Our target was hydroxyacylglutathione hydrolase from Rhodobacterales.

Target sequence: MVMGCGRLFEGSPAQMWETLERLSALPGETLLHSGHEYALSNIRFALSVDPQNAELRRRAVETQALRAAGRPSVPARLDHERATNPFLRAGDPAIKAGLGLNDAPDVAVFTELRRRKDAF

Starting minibinder: MSKAEEFAEKLRRELPDADVRLFGKGAMAAVSAAWRTKDGKKRHAVFFDDVDEFPEELFRSVVDEVRASR

The two are predicted to dock like this:
């Protein structure tokens, strides 16, 4: 979840999207904890699909500094995750445009994001 | 029983006043907890692990954080 969404083992992209929508509806101050530290690699992918996102660029700098100092990137606030994680921003017009999916439903955009992450 | 389900059950046993819920399955399985701090504020946390391991260190840090906030 921290800048990622996991791999497909048992579910479809639509099921993953539904779960992400439910999690995204929680209060913005919700804290996100991950069992593993993948934030830097997930941020590299996020920048590849959402390069003009100023909040994401700022988060990338902050996270690089935390990791260089040996500090964890979690917990992270959900409102910050919603603003920066491309898997929670599948409805964003700029992301859709960059993928060539301007007219696609959000779940189709999410599915393409997942496909690109798996190939990244 | 998945590691996420085991994690949720352990949290319910250790934090009986918290509202612990399981979301999703497999790699998207996540556990949420909601509780009240001593100042009456409601806190929410979500715990996930992309490889479905939910290590004991994660469990212990969560319990310690919740108890310290109450």
């Amino acid at each position: 979840m921290v800048m990622g969404c996991g791999r497909l083992f048992e579910g479809s992209p639509a099921q993953m999207w539904e779960t992400l929508e439910r999690l995204s509806a929680l209060p913005g101050e919700t804290l996100l904890h991950s069992g593993h530290e993948y934030a830097l690699s997930n941020i590299r992918f996020a920048l590849s699909v959402d390069p003009q996102n100023a909040e994401l660029r700022r988060r990338a700098v902050e996270t690089q500094a935390l990791r260089a100092a040996g500090r964890p990137s979690v917990p992270a606030r959900l409102d910050h995750e919603r603003a920066t994680n491309p898997f929670l921003r599948a409805g964003d017009p700029a992301i859709k445009a960059g993928l060539g999916l301007n007219d696609a439903p959000d779940v189709a955009v999410f599915t393409e994001l997942r496909r690109r992450k798996d190939a990244f | 029983m998945s590691k996420a389900e085991e994690f949720a059950e352990k949290l319910r046993r250790e934090l009986p006043d918290a509202d612990v819920r399981l979301f999703g399955k497999g790699a998207m399985a996540a556990v949420s907890a909601a509780w009240r701090t001593k100042d009456g504020k409601k806190r929410h946390a979500v715990f996930f692990d992309d490889v479905d391991e939910f290590p004991e260190e994660l469990f212990r840090s969560v319990v310690d954080e919740v108890r310290a906030s109450r």

Every structure and binding effect described here was computed, and none was measured.

## Candidate 1

We began with isoleucine in place of Leu22, methionine in place of Phe48 and glycine in place of Glu53. Binder Leu22 had no steady contact, Phe48 met target Val2 and made backbone hydrogen bonds to His33 and Gly35, and Glu53 rested against His36. The combination was computed to be unfavorable. No reliable pose emerged, and no single mutation could be blamed.

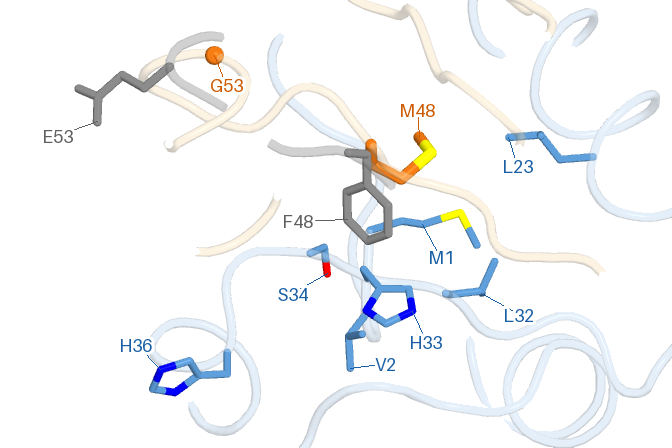
Methionine in place of Phe48 and glycine in place of Glu53 near target Val2, His33 and His36, with old side chains gray, new ones orange and target residues blue. The close-ups each come from a single predicted structure, whose polar contacts are dashed; a bond that most other predictions lack is treated as absent in the text.

## Candidate 2

Next came valine in place of Ser32, a strand residue with no steady target contact. This was computed to be favorable, and it became the best design so far. Valine grazed target Leu23 and Leu26, and binder Ala30 gained Leu23, although Phe48 lost its backbone bond to Gly35. Valine suits strands, and it probably matched those greasy leucines better than a hydroxyl did.

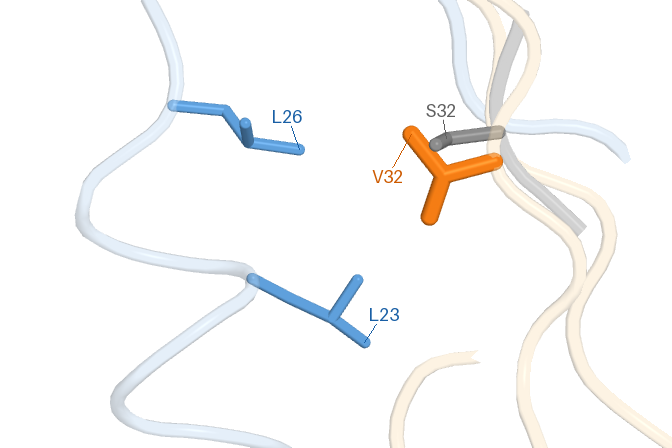
Valine in place of Ser32, with target Leu23 and Leu26.

## Candidate 3

Keeping Val32, we had aspartate in place of Phe23, glutamine in place of Glu53 and aspartate in place of Pro55. Phe23 had covered target Arg22, Leu23 and Leu26, Glu53 had hydrogen-bonded to His36, and Pro55 had touched Gly35. The set was computed to be unfavorable. Asp23 formed a salt bridge with Arg22 but left both leucines, Gln53 lacked the hydrogen bond, and Asp55 made no lasting contact. Those losses may have outweighed the new charge pair.

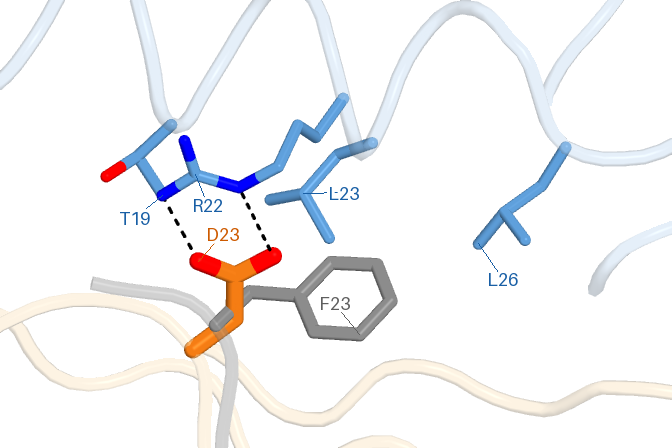
Aspartate in place of Phe23, with target Arg22, Leu23 and Leu26.

## Candidate 4

Here it was tryptophan in place of Phe23, tyrosine in place of Pro55 and glycine in place of Leu58. Beyond the Phe23 and Pro55 contacts just described, helix residue Leu58 had brushed target His33, Ser34, Gly35 and Val74. The result was computed to be neutral, and the mutations were not kept. Tryptophan preserved phenylalanine's partners, while Tyr55 lost Gly35 and Gly58 only skimmed His33. New contacts from binder Phe48 and Phe54 may have offset the losses.

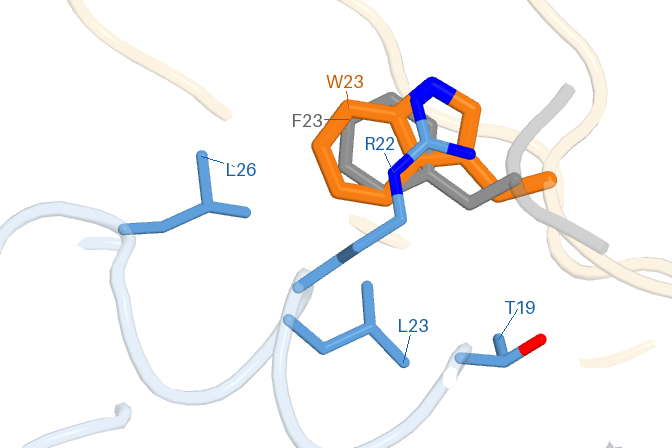
Tryptophan in place of Phe23, with target Arg22, Leu23 and Leu26.

## Candidate 5

This candidate carried phenylalanine in place of Gly26, arginine in place of Lys42 and glutamate in place of Asp49. The originals had only faint contacts, respectively with target Glu10, with Glu29, and with Gly6 and Ser34. Together the mutations were computed to be unfavorable. Phe26 reached Gln15, Arg42 stayed near Glu29 and Glu49 hydrogen-bonded to Ser34, while binder Met28 lost Gly6. Perhaps the loop needed glycine's flexibility.

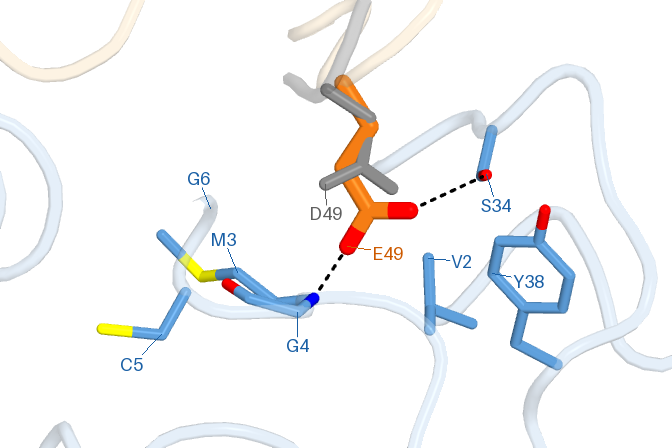
Glutamate in place of Asp49, with target Gly6, Ser34 and Tyr38.

## Candidate 6

Now consider threonine in place of Val46. This valine, in the binder's third strand, sat against target Leu23 and Leu32 and made backbone hydrogen bonds with Leu31 and His33. The mutation was computed to be strongly unfavorable, and the complex could no longer be placed with confidence. Threonine has nearly valine's shape, so the likely problem was burying a hydroxyl among leucines, just where the two strands paired.

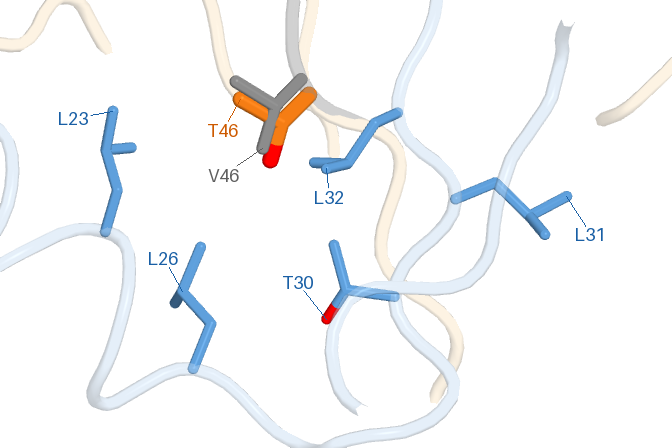
Threonine in place of Val46, with target Leu23, Leu31 and Leu32.

## Candidate 7

What about histidine in place of Phe23, the ring lying across target Arg22, Leu23 and Leu26? That was computed to be unfavorable. Of those partners, histidine retained only Leu23. The smaller, more polar ring apparently covered too little of the patch, despite new contacts from binder Asp49 and Val51.

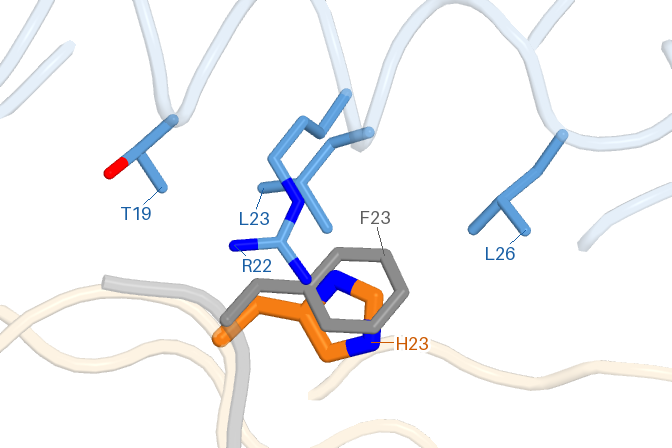
Histidine in place of Phe23, with target Arg22, Leu23 and Leu26.

## Candidate 8

Then we had valine in place of Pro55, which touched target Gly35, and phenylalanine in place of Leu58, which lay loosely near His33 through Gly35 and Val74. The pair was computed to be unfavorable. Phe58 settled against His33, but Val55 had no steady partner and binder Phe48 lost Cys5. Either the added bulk or the missing proline could have been responsible.

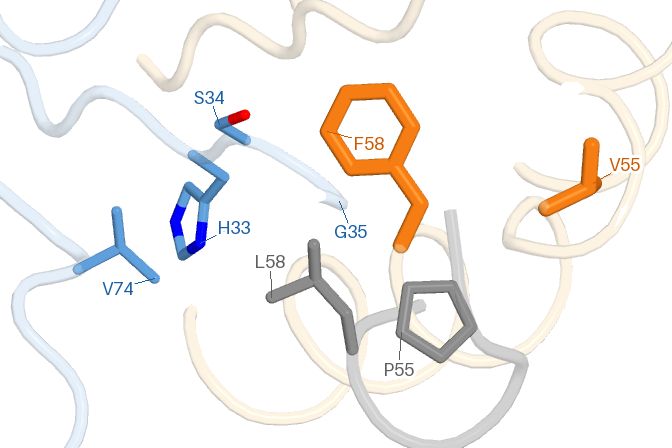
Phenylalanine in place of Leu58 and valine in place of Pro55, with target His33, Gly35 and Val74.

## Candidate 9

This one combined tryptophan in place of Gly24, a loop residue skimming target Thr19 and Arg22, with glutamine in place of Glu53, the hydrogen-bond partner of His36. It was computed to be unfavorable. Tryptophan leaned on Thr19, but glutamine again touched His36 without bonding, and binder Met28 and Phe48 each lost a partner. The bulky ring may have unsettled its loop.

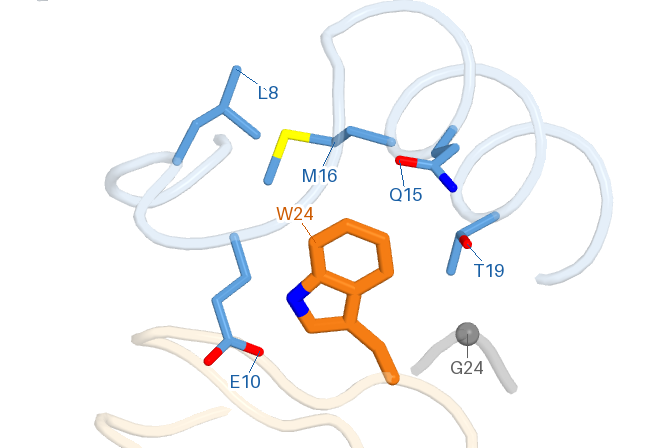
Tryptophan in place of Gly24, with target Gln15, Met16 and Thr19.

## Candidate 10

Here we had glutamate in place of Phe23, asparagine in place of Met28 and methionine in place of Phe48. Phe23 had covered target Arg22 and the nearby leucines, Met28 had touched Gly6, Arg7 and Met16, and Phe48 had met Met1 and Cys5 while backbone-bonded to His33. The trio was computed to be favorable and became the best design so far.

Glu23 formed a salt bridge with Arg22 while still touching Leu23, which the shorter aspartate had not managed. Asn28 and Met48 both met target Leu8. New backbone hydrogen bonds joined binder Met48 and Asp49 to Gly35, and Lys25 to Glu10. Extended strand pairing plausibly helped, but the credit could not be divided, and Met48 had also been in the first candidate.

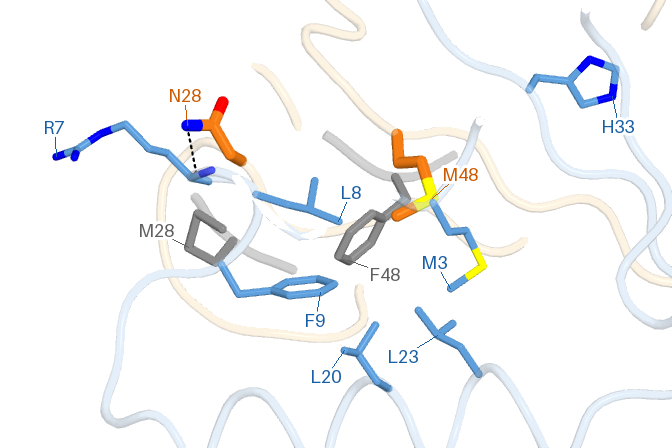
Methionine in place of Phe48 and asparagine in place of Met28, with target Arg7, Leu8 and His33.

## Candidate 11

On that new background came glycine in place of Glu23, the partner of target Arg22 and Leu23. Removing the side chain was computed to be unfavorable. Glycine merely grazed Phe9 and Thr19, and the binder's backbone bonds to Gly35 disappeared. Glutamate had probably contributed both charge and packing, though glycine could also have loosened the strand.

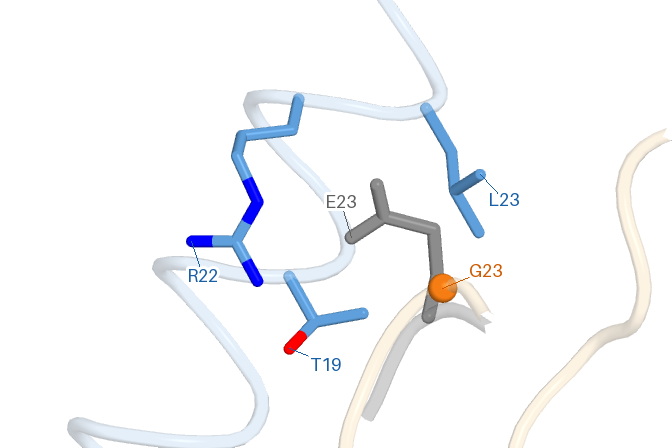
Glycine in place of Glu23, with target Thr19, Arg22 and Leu23.

## Candidate 12

Next were histidine in place of Arg21, which brushed target Leu26, and arginine in place of His44, which rested on Leu26, Pro27 and Thr30 and backbone-bonded to Leu31. This exchange was computed to be unfavorable. Arg44 kept the other contacts, but neither new residue held Leu26, and binder Asn28 and Met48 lost Leu8. The compact ring may have fitted position 44 better.

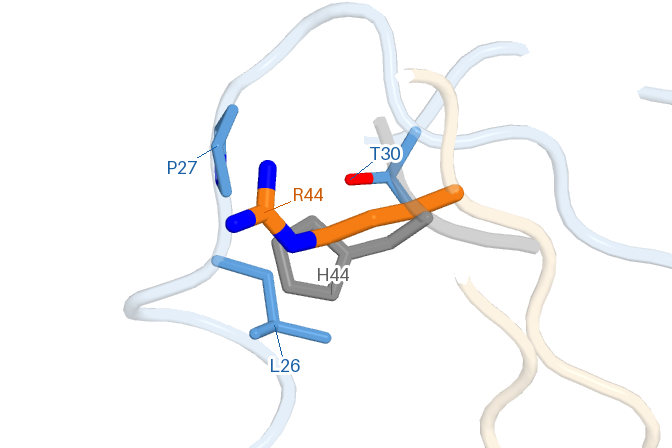
Arginine in place of His44, with target Leu26, Pro27 and Thr30.

## Candidate 13

This candidate had phenylalanine in place of Asn28, leucine in place of Lys42 and isoleucine in place of Val62. Asn28 had touched target Leu8, Lys42 had no regular partner, and Val62 had grazed His33. The whole was computed to be unfavorable. Phe28 met Met16 instead, and neither Leu42 nor Ile62 held the target. Binder Lys41 gained a salt bridge to Glu29, but the Lys25–Glu10 and Met48–Gly35 backbone bonds went, suggesting a shifted fit.

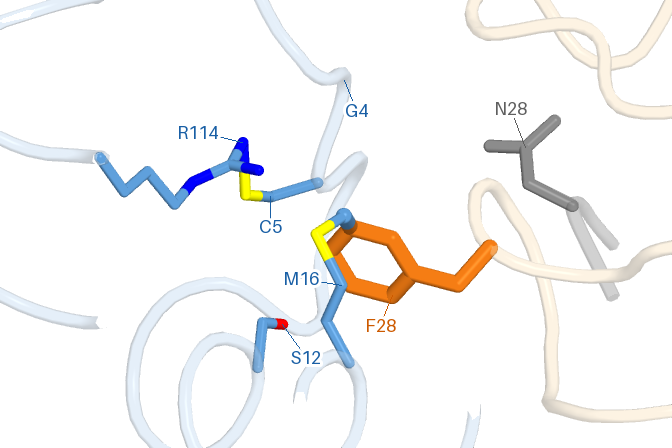
Phenylalanine in place of Asn28 near target Cys5, Ser12 and Met16, with the old binder laid onto the new pose.

## Candidate 14

Then came valine in place of Ala45 and asparagine in place of Asp49. Ala45 had lightly touched target Thr30, Leu31 and His33, while Asp49 had hydrogen-bonded to Ser34 and, through its backbone, to Gly35. The pair was computed to be favorable, giving a new best design so far. Val45 nestled against Leu31. Asn49 kept Gly35 and bonded to the backbone of Val2, which binder Met48 now touched too. Fuller hydrophobic packing and an amide able to donate hydrogen bonds could both have helped.

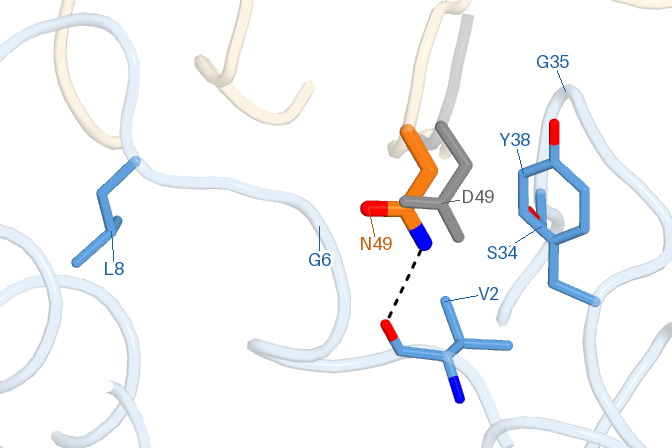
Asparagine in place of Asp49, with target Val2, Ser34 and Gly35.

## Candidate 15

Building on that, we had arginine in place of Met1, tyrosine in place of Trp35 and isoleucine in place of Val62. Only Val62 had a steady target partner, His33. The combination was computed to be strongly unfavorable. Ile62 kept His33 and the other two remained out of contact, yet binder Met48 lost Val2, Met3 and its bond to Gly35. The mutated residues' contacts did not explain so large a drop; disturbed packing within the binder was one possibility.

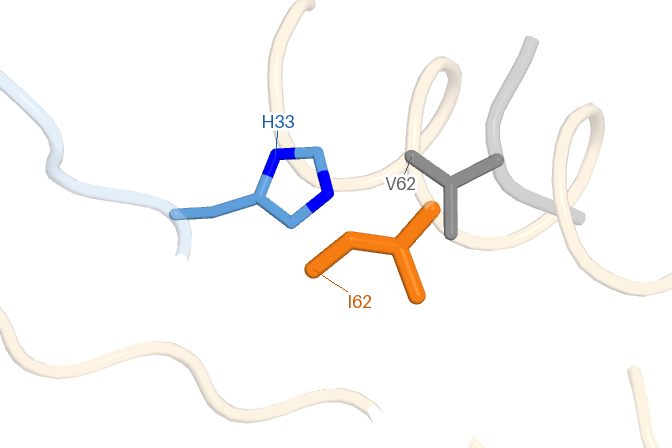
Isoleucine in place of Val62, with target His33.

## Candidate 16

Now take leucine in place of Phe47, whose ring lay against target His33. This was computed to be unfavorable. Leucine scarcely reached the histidine, and although binder Leu58 picked up that contact, Met48 lost Val2 and its Gly35 bond, and Asn49 lost its bond to Val2. The broad aromatic ring had probably steadied this end of the strand.

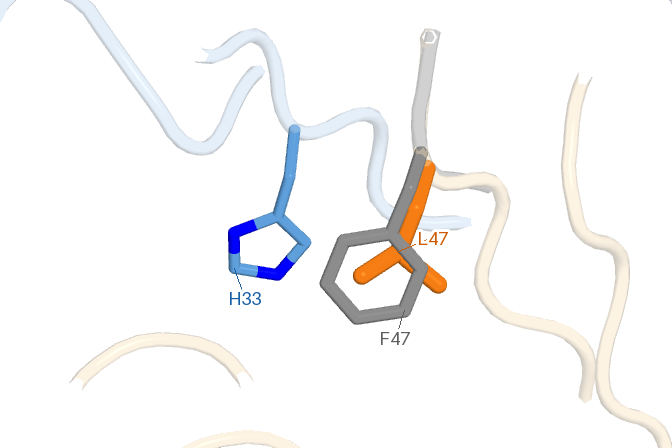
Leucine in place of Phe47, with target His33.

## Candidate 17

Here isoleucine in place of Val62, the helix residue against target His33, stood alone. It was computed to be unfavorable, though less so than in candidate 15. Isoleucine kept His33, and other binder residues gained contacts, but Met48 and Asn49 suffered the same losses as in candidate 16. The extra carbon may have nudged the neighboring strand out of position.

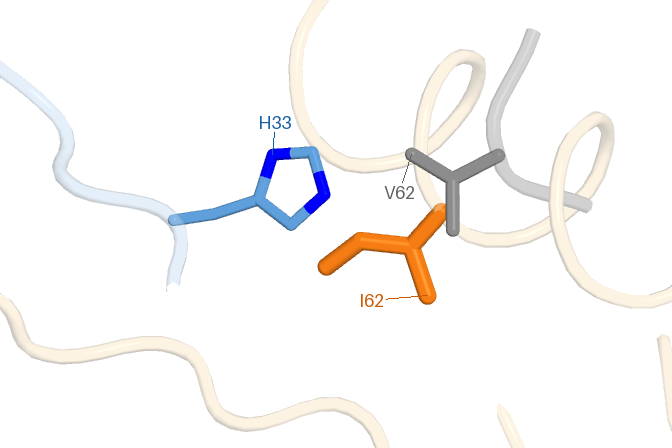
Isoleucine in place of Val62 as the sole mutation, with target His33.

## What the predictions favored

The overall best was candidate 14, carrying Glu23, Asn28, Val32, Val45, Met48 and Asn49. It was computed to be far more favorable than the start, with a confidently predicted interface.

Final sequence: MSKAEEFAEKLRRELPDADVRLEGKGANAAVVAAWRTKDGKKRHVVFMNDVDEFPEELFRSVVDEVRASR

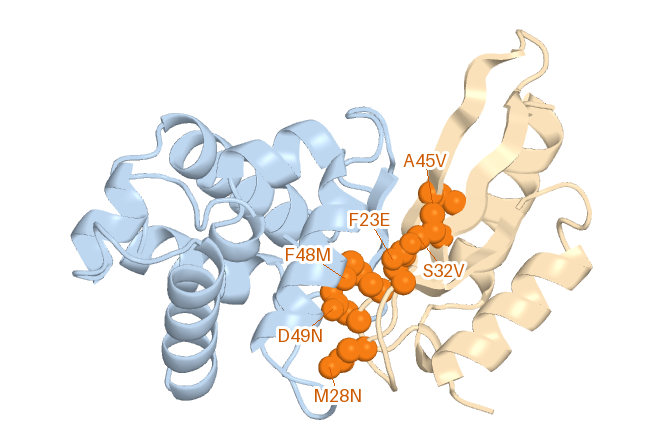
The final complex, with the target pale blue, the binder pale orange and side chains differing from the start as orange spheres.

Above all, the predictions favored a binder strand paired with the target's backbone: His44 with Leu31, Val46 with Leu31 and His33, Met48 with His33 and Gly35, and Asn49 with Gly35. Nonpolar side chains supported that pairing, with binder Val45 on Leu31, Val46 on Leu32, Met48 on Val2 and Met3, and Val32 facing the target's leucines. Target His33 was best served by aromatic Phe47 and compact Val62, with Phe54 alongside.

Position 23 did best when it reached both target Arg22 and Leu23, as glutamate or a large aromatic could. In the loops, the favored design used binder Asn28 and Asn49 to hydrogen-bond to the backbones of Arg7 and Val2, and Asp50 and Glu53 to bond to His36, although none of these was tested alone.

The predictions argued most firmly against a polar group at binder position 46, and also against histidine or glycine at 23, leucine at 47 and isoleucine at 62. Adding bulky aromatics to the loop at 24, 26 or 28 appeared only in unfavorable combinations, so an extra contact was not by itself a sign of better predicted binding.